Client: The target is a pyridoxamine 5'-phosphate oxidase-related, FMN-binding protein from Actinomycetes.

Target sequence: MTTTRDEPHGKLPADHIAFLSGRRLGHLVTLRPNGWPHISNVLYHVDADQPIIRISVTDDRVKVRNLRQDPRAVLHVDGPDGWTWLAAEGIAELSPVAAQPDDPTVDELAEIYRSIRGEDHPDWSEFRTAMVAEKRLVLRIHIRRTYGLLRR

Starting minibinder: MSSGGKITDADIAELAEALLDFVKYSPPSQDDPARSFRDQIVFALPSKKERDGLRKLFNEDMDYYRGR

Consultant: Everything said here about structures and binding comes from computational prediction rather than measurement.

Client: With the starting design as the reference, what does Pro46→Asn do in the binder?

Consultant: Predicted affinity decreases sharply, and no reliable pose emerges. Pro46, in a loop, rests against target Pro122 and makes a backbone hydrogen bond with target His121. Its rigid ring probably shapes the loop for both contacts, which flexible asparagine would do poorly.

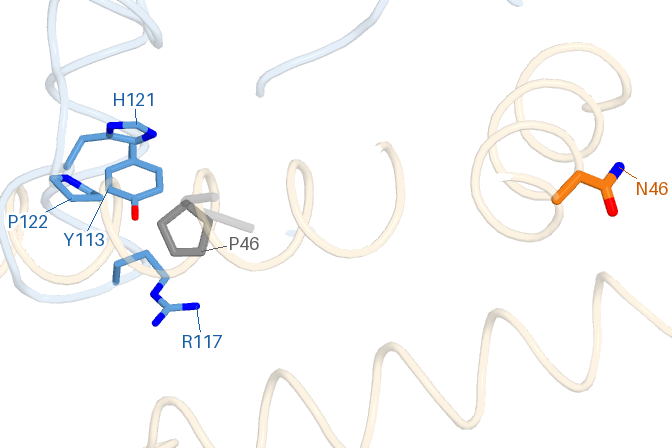
Pro46→Asn laid onto the reference pose near target His121 and Pro122, with the old side chain gray, the new one orange and target residues blue. Each close-up shows one of several predicted models, with close polar atoms joined by dashes; the text goes by what most predictions agree on, which may be fewer bonds.

Client: What about Ser47→Thr, next door?

Consultant: Predicted affinity is essentially unchanged. Neither side chain touches the target consistently, so the extra methyl group has little to act on. Ser47 stays.

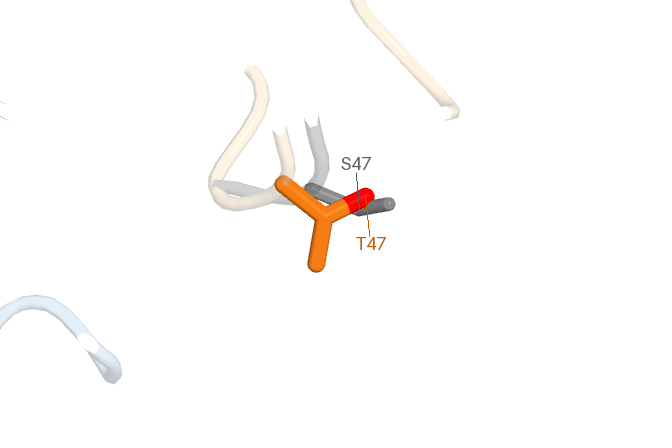
Ser47→Thr, with no target residue near enough to draw.

Client: And Asp32→Ile, Asp39→Thr and Arg51→Asn together?

Consultant: The step is computed to be strongly unfavorable, with no dependable pose. In the binder's second helix, Asp32 hydrogen-bonds to target His38, while Asp39 bonds to target Thr58 and forms a salt bridge with target Arg61. In the third helix, Arg51 pairs with target Glu126. Three charges disappear at once, so their shares of the loss cannot be separated.

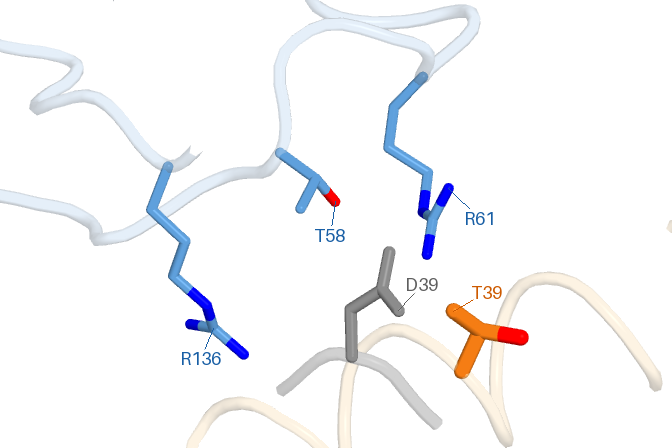
Asp39→Thr with target Thr58, Arg61 and Arg136.

Client: How do Ile7→Phe, Gln40→Phe and Ala44→Phe fare?

Consultant: Predicted affinity decreases. Phe44 reaches target Leu43, Tyr113, Ile116 and Arg117, but Phe7 loses the contact that isoleucine makes with target Arg24. Phe40 also gives up glutamine's hydrogen bonds to the backbone of target Leu43 and Ser56. Those lost bonds may outweigh the added packing, though no substitution is isolated.

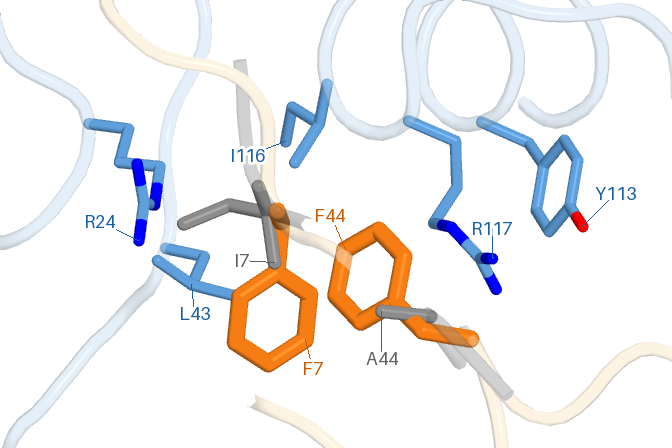
Ile7→Phe and Ala44→Phe among target Arg24, Leu43, Tyr113, Ile116 and Arg117.

Client: What happens with Asp39→Asn and Phe43→Asn?

Consultant: There is a large decrease in predicted affinity, and the binder cannot be placed with confidence. Phe43, in the second helix, fills a largely hydrophobic pocket formed by target Ser56, Leu109, Ile112, Tyr113, Phe127, Met131 and Arg136. Small, polar asparagine seems a poor filler, and Asn39 lacks the charge to pair with target Arg61.

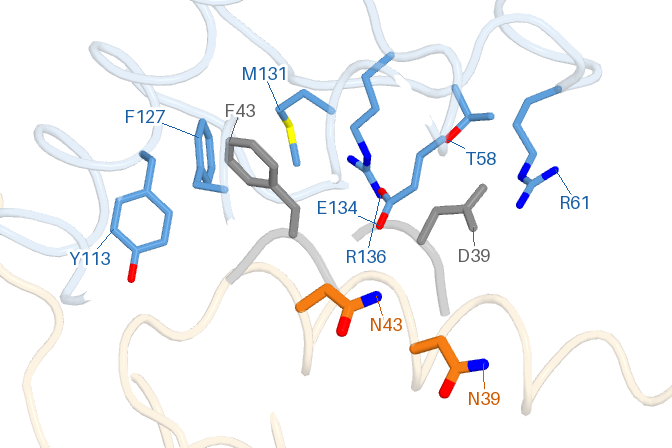
Phe43→Asn and Asp39→Asn with target Thr58, Arg61, Tyr113, Phe127, Met131 and Arg136.

Client: And Asp39→Leu with Phe43→Trp?

Consultant: That pair is computed to be highly unfavorable, again without a trustworthy pose. Tryptophan is aromatic but may be too large for the pocket. Leucine can reproduce neither the salt bridge nor the side-chain hydrogen bond of Asp39, so either substitution could be responsible.

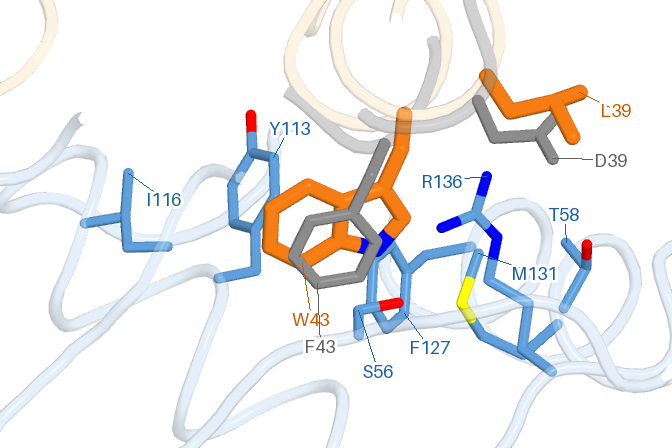
Phe43→Trp and Asp39→Leu with target Ser56, Thr58, Tyr113, Phe127, Met131 and Arg136.

Client: What of Phe43→Ile with Arg55→Phe?

Consultant: Predicted affinity decreases steeply, and the pose is uncertain. Isoleucine is hydrophobic, but its short, branched shape probably cannot fill the space a flat ring does. In the third helix, Phe55 also removes arginine's salt bridge with target Glu134, which clouds the cause.

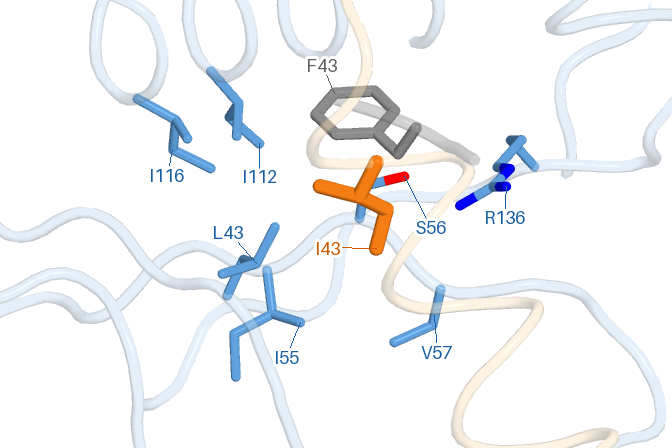
Phe43→Ile laid onto the reference pose near target Leu43, Ser56, Ile112, Ile116 and Arg136.

Client: How about Ala44→Leu and Asp63→Asn?

Consultant: Predicted affinity increases, and this design becomes the reference. Ala44, in the second helix, offers only a backbone hydrogen bond to target Arg117. Leucine keeps that bond and adds packing against target Leu43, Ile116 and Arg117. Position 63 has no lasting target contact either way, so leucine covering a hydrophobic patch is the likelier explanation, although it is not tested alone.

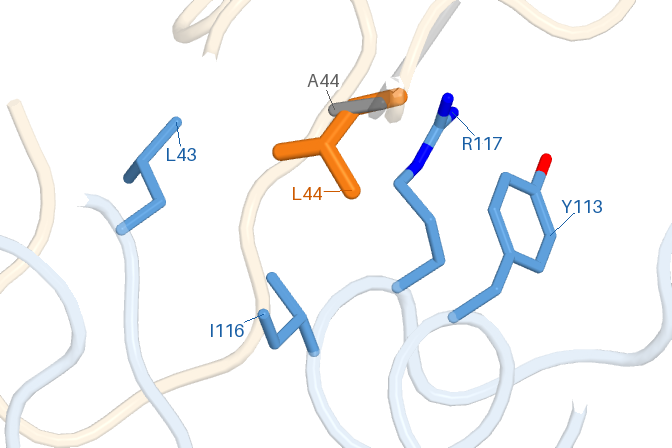
Ala44→Leu with target Leu43, Tyr113, Ile116 and Arg117.

Client: From there, what do Arg35→Tyr, Gln40→Glu and Leu44→Met do?

Consultant: They are computed to be unfavorable, so the reference stands. Tyr35 settles against target Arg61, and Met44 extends to target Tyr113, but Glu40 loses the hydrogen bond to the backbone of target Ser56. Glutamine can donate a bond to a backbone carbonyl, whereas charged glutamate cannot. That is a plausible cause among the three.

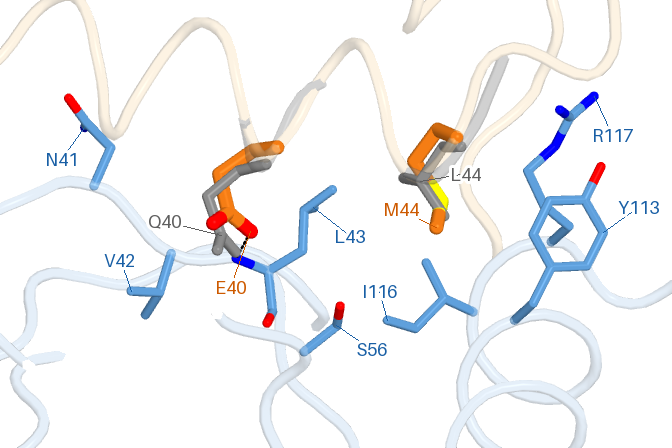
Gln40→Glu and Leu44→Met with target Val42, Leu43, Ser56, Tyr113, Ile116 and Arg117.

Client: And Ile7→Lys, Arg38→Thr and Phe43→Ala?

Consultant: Predicted affinity decreases greatly, leaving no credible pose. Alanine would leave the Phe43 pocket nearly empty, and lysine puts a charge where Ile7 lies against target Leu43 and Ile116. Removing Arg38 from beside the similarly charged target Arg61 does not rescue the combination.

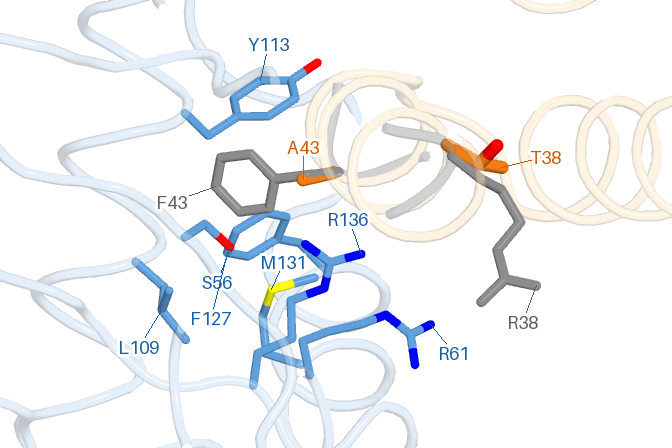
Phe43→Ala and Arg38→Thr with target Ser56, Arg61, Tyr113, Phe127, Met131 and Arg136.

Client: What comes of Lys6→Arg with Ile41→Thr?

Consultant: The step is computed to be neutral and is not carried forward. In the binder's opening loop, Arg6 touches target Arg117 as well as Gly118, while Thr41 loses only a glancing contact with target Leu43. Both positions appear peripheral.

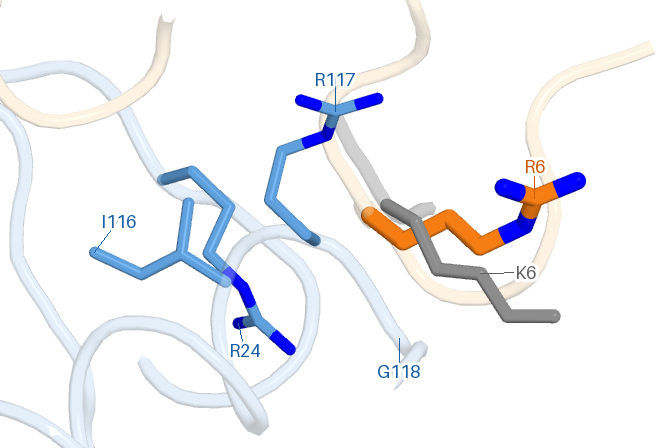
Lys6→Arg with target Arg24, Ile116, Arg117 and Gly118.

Client: And Ile12→Glu with Arg38→Gln?

Consultant: A large decrease in affinity is predicted. Ile12, in the first helix, lies against target Arg117. Glutamate loses that contact and forms no salt bridge in its place, and binder Ile7 loses a backbone hydrogen bond to the same arginine. Gln38 removes a possible repulsion from target Arg61, but any benefit is hidden.

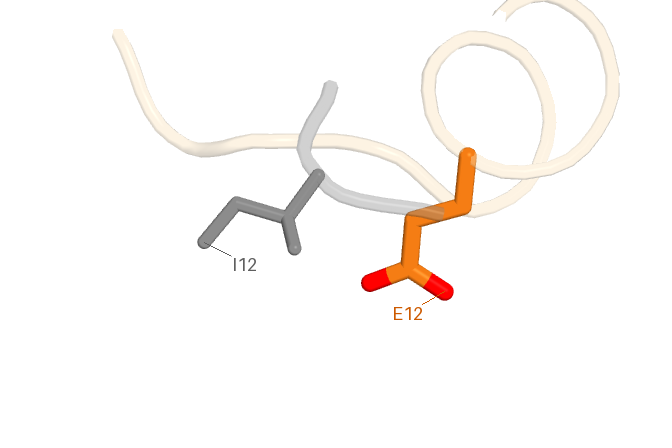
Ile12→Glu with the old binder laid onto the new pose and no target residue near enough to draw.

Client: What does Ile12→Ala do alone?

Consultant: Predicted affinity decreases, though less severely. Alanine no longer reaches target Arg117. This single substitution suggests that isoleucine's nonpolar packing matters, since an arginine offers a hydrocarbon stem as well as a charged tip.

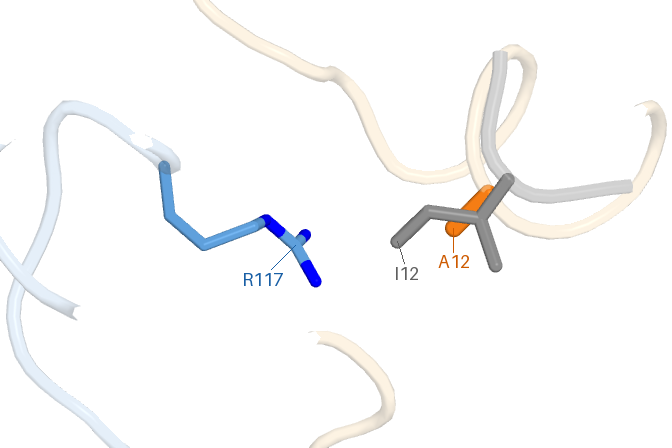
Ile12→Ala beside target Arg117.

Client: How do Ala16→Arg, Leu20→Phe and Arg35→Glu turn out?

Consultant: The trio is computed to be favorable and gives a new reference. Positions 16 and 20, in the first helix, make no regular target contact before or after. Position 35, in the second, only grazes target Arg61, though a negative charge should suit that neighbor better. Elsewhere, binder Asp31 gains a salt bridge with target Arg32, while binder Asp32 loses its bond to target His38. The contacts do not single out a cause.

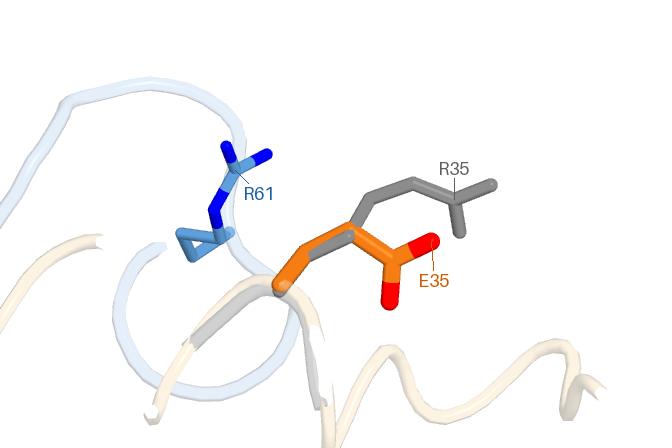
Arg35→Glu beside target Arg61.

Client: What about Ile12→Trp, Phe37→Ser and Pro46→Met?

Consultant: Predicted affinity decreases heavily, and no convincing pose remains. Serine removes the ring that rests on target Asn41, and tryptophan may be too bulky beside target Arg117. Methionine lacks proline's backbone constraint. Since replacing Pro46 alone is already very costly in the predictions, that loss could be sufficient.

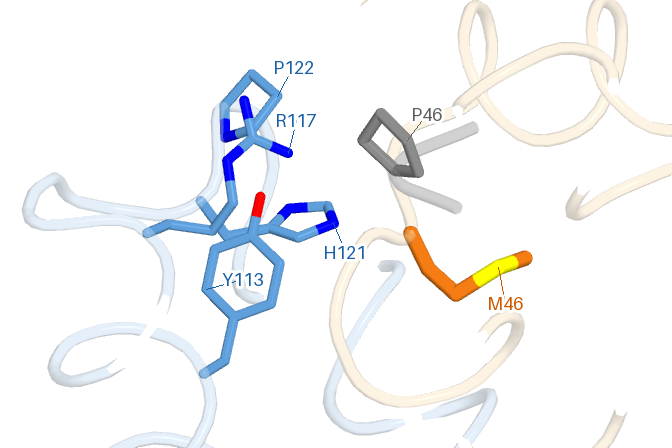
Pro46→Met with target Tyr113, Arg117, His121 and Pro122.

Client: And Pro33→Gln by itself?

Consultant: Predicted affinity increases, making this the reference. Pro33 has no persistent target contact, and glutamine only brushes target His38 and Ile39. Nearby, binder Glu35 now forms a salt bridge with target Arg61 and binder Asp39 packs against target Thr58, while binder Asp31 loses its contacts. Removing proline may let the start of the second helix seat differently, so the gain looks indirect.

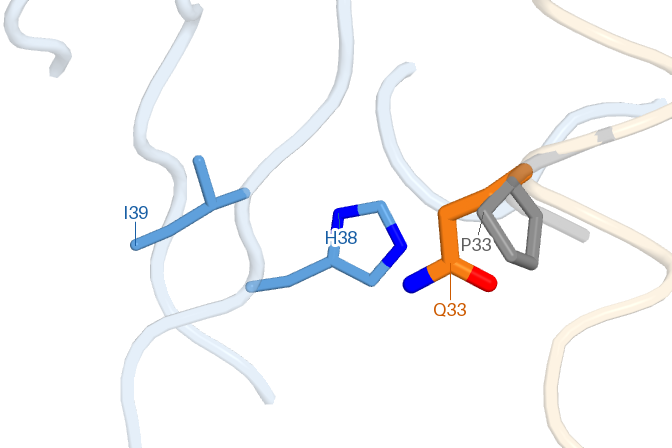
Pro33→Gln with target His38 and Ile39.

Client: What do Lys48→Glu, Arg51→Ile and Arg55→Asn do in the third helix?

Consultant: Predicted affinity holds about level, and the reference is kept. The two arginines' salt bridges to target Glu126 and Glu134 vanish, as does the proximity of Arg55 to the positive target Arg136. Glu48 gains a backbone hydrogen bond to target Glu126 but sits near its negative charge. Either these effects offset one another or the salt bridges contribute little.

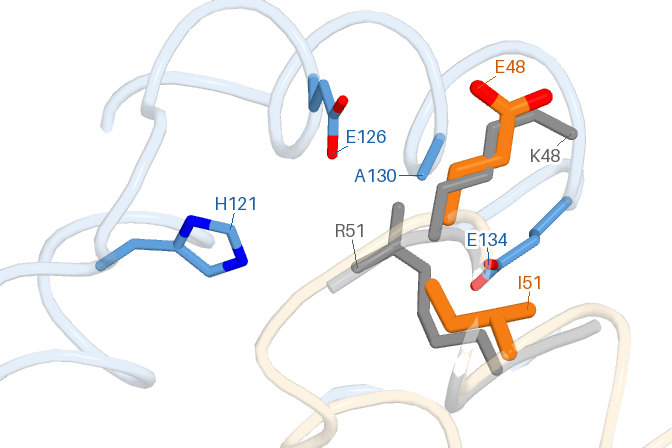
Arg51→Ile and Lys48→Glu with target His121, Glu126, Ala130 and Glu134.

Client: And Lys6→Pro?

Consultant: This is computed to make no appreciable difference, so Lys6 stays. Proline still lies against target Arg117 and Gly118, although binder Gly5 loses a backbone hydrogen bond to target Arg24. With arginine also tolerated, position 6 seems undemanding.

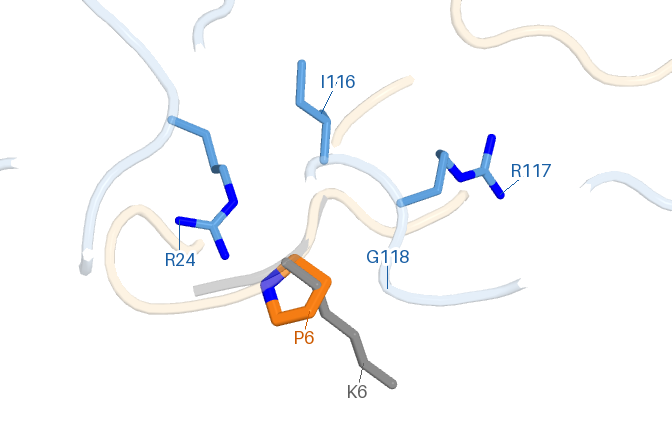
Lys6→Pro with target Arg24, Ile116, Arg117 and Gly118.

Client: Which design comes out best overall?

Consultant: The one carrying Ala16→Arg, Leu20→Phe, Pro33→Gln, Arg35→Glu, Ala44→Leu and Asp63→Asn. Its predicted affinity is far above that of the start, and its interface is modelled with confidence.

Its sequence is: MSSGGKITDADIAELREALFDFVKYSPPSQDDQAESFRDQIVFLLPSKKERDGLRKLFNEDMNYYRGR

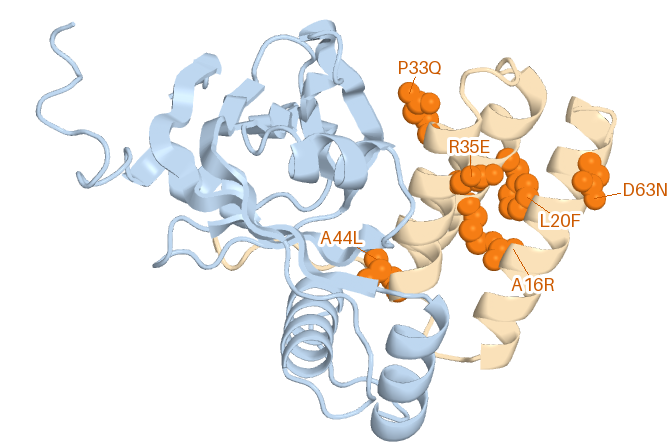
The whole final complex, with the target pale blue, the binder pale orange and side chains that differ from the start as orange spheres.

Client: What does this target want from a binder?

Consultant: The predictions favor a hydrophobic center, with binder Phe43 in the pocket around target Tyr113, Phe127 and Met131. Beside it, medium-sized aliphatic side chains at binder positions 7, 12 and 44 cover the patch formed by target Leu43, Ile116 and Arg117. Proline is preferred at binder position 46, against target Pro122, and glutamine is preferred over proline at 33.

Around that center, they favor binder Gln40 for hydrogen bonds to the target backbone, and acidic side chains at binder positions 32, 35 and 39 facing target Arg61. Binder positions 6 and 47 look tolerant, and the third helix's salt bridges appear replaceable.

They argue against replacing Pro46 or trimming Ile12, both supported by single substitutions. They also disfavor changing Phe43, neutralizing Asp39 or giving up the hydrogen bonds of Gln40, although that evidence comes only from combined substitutions.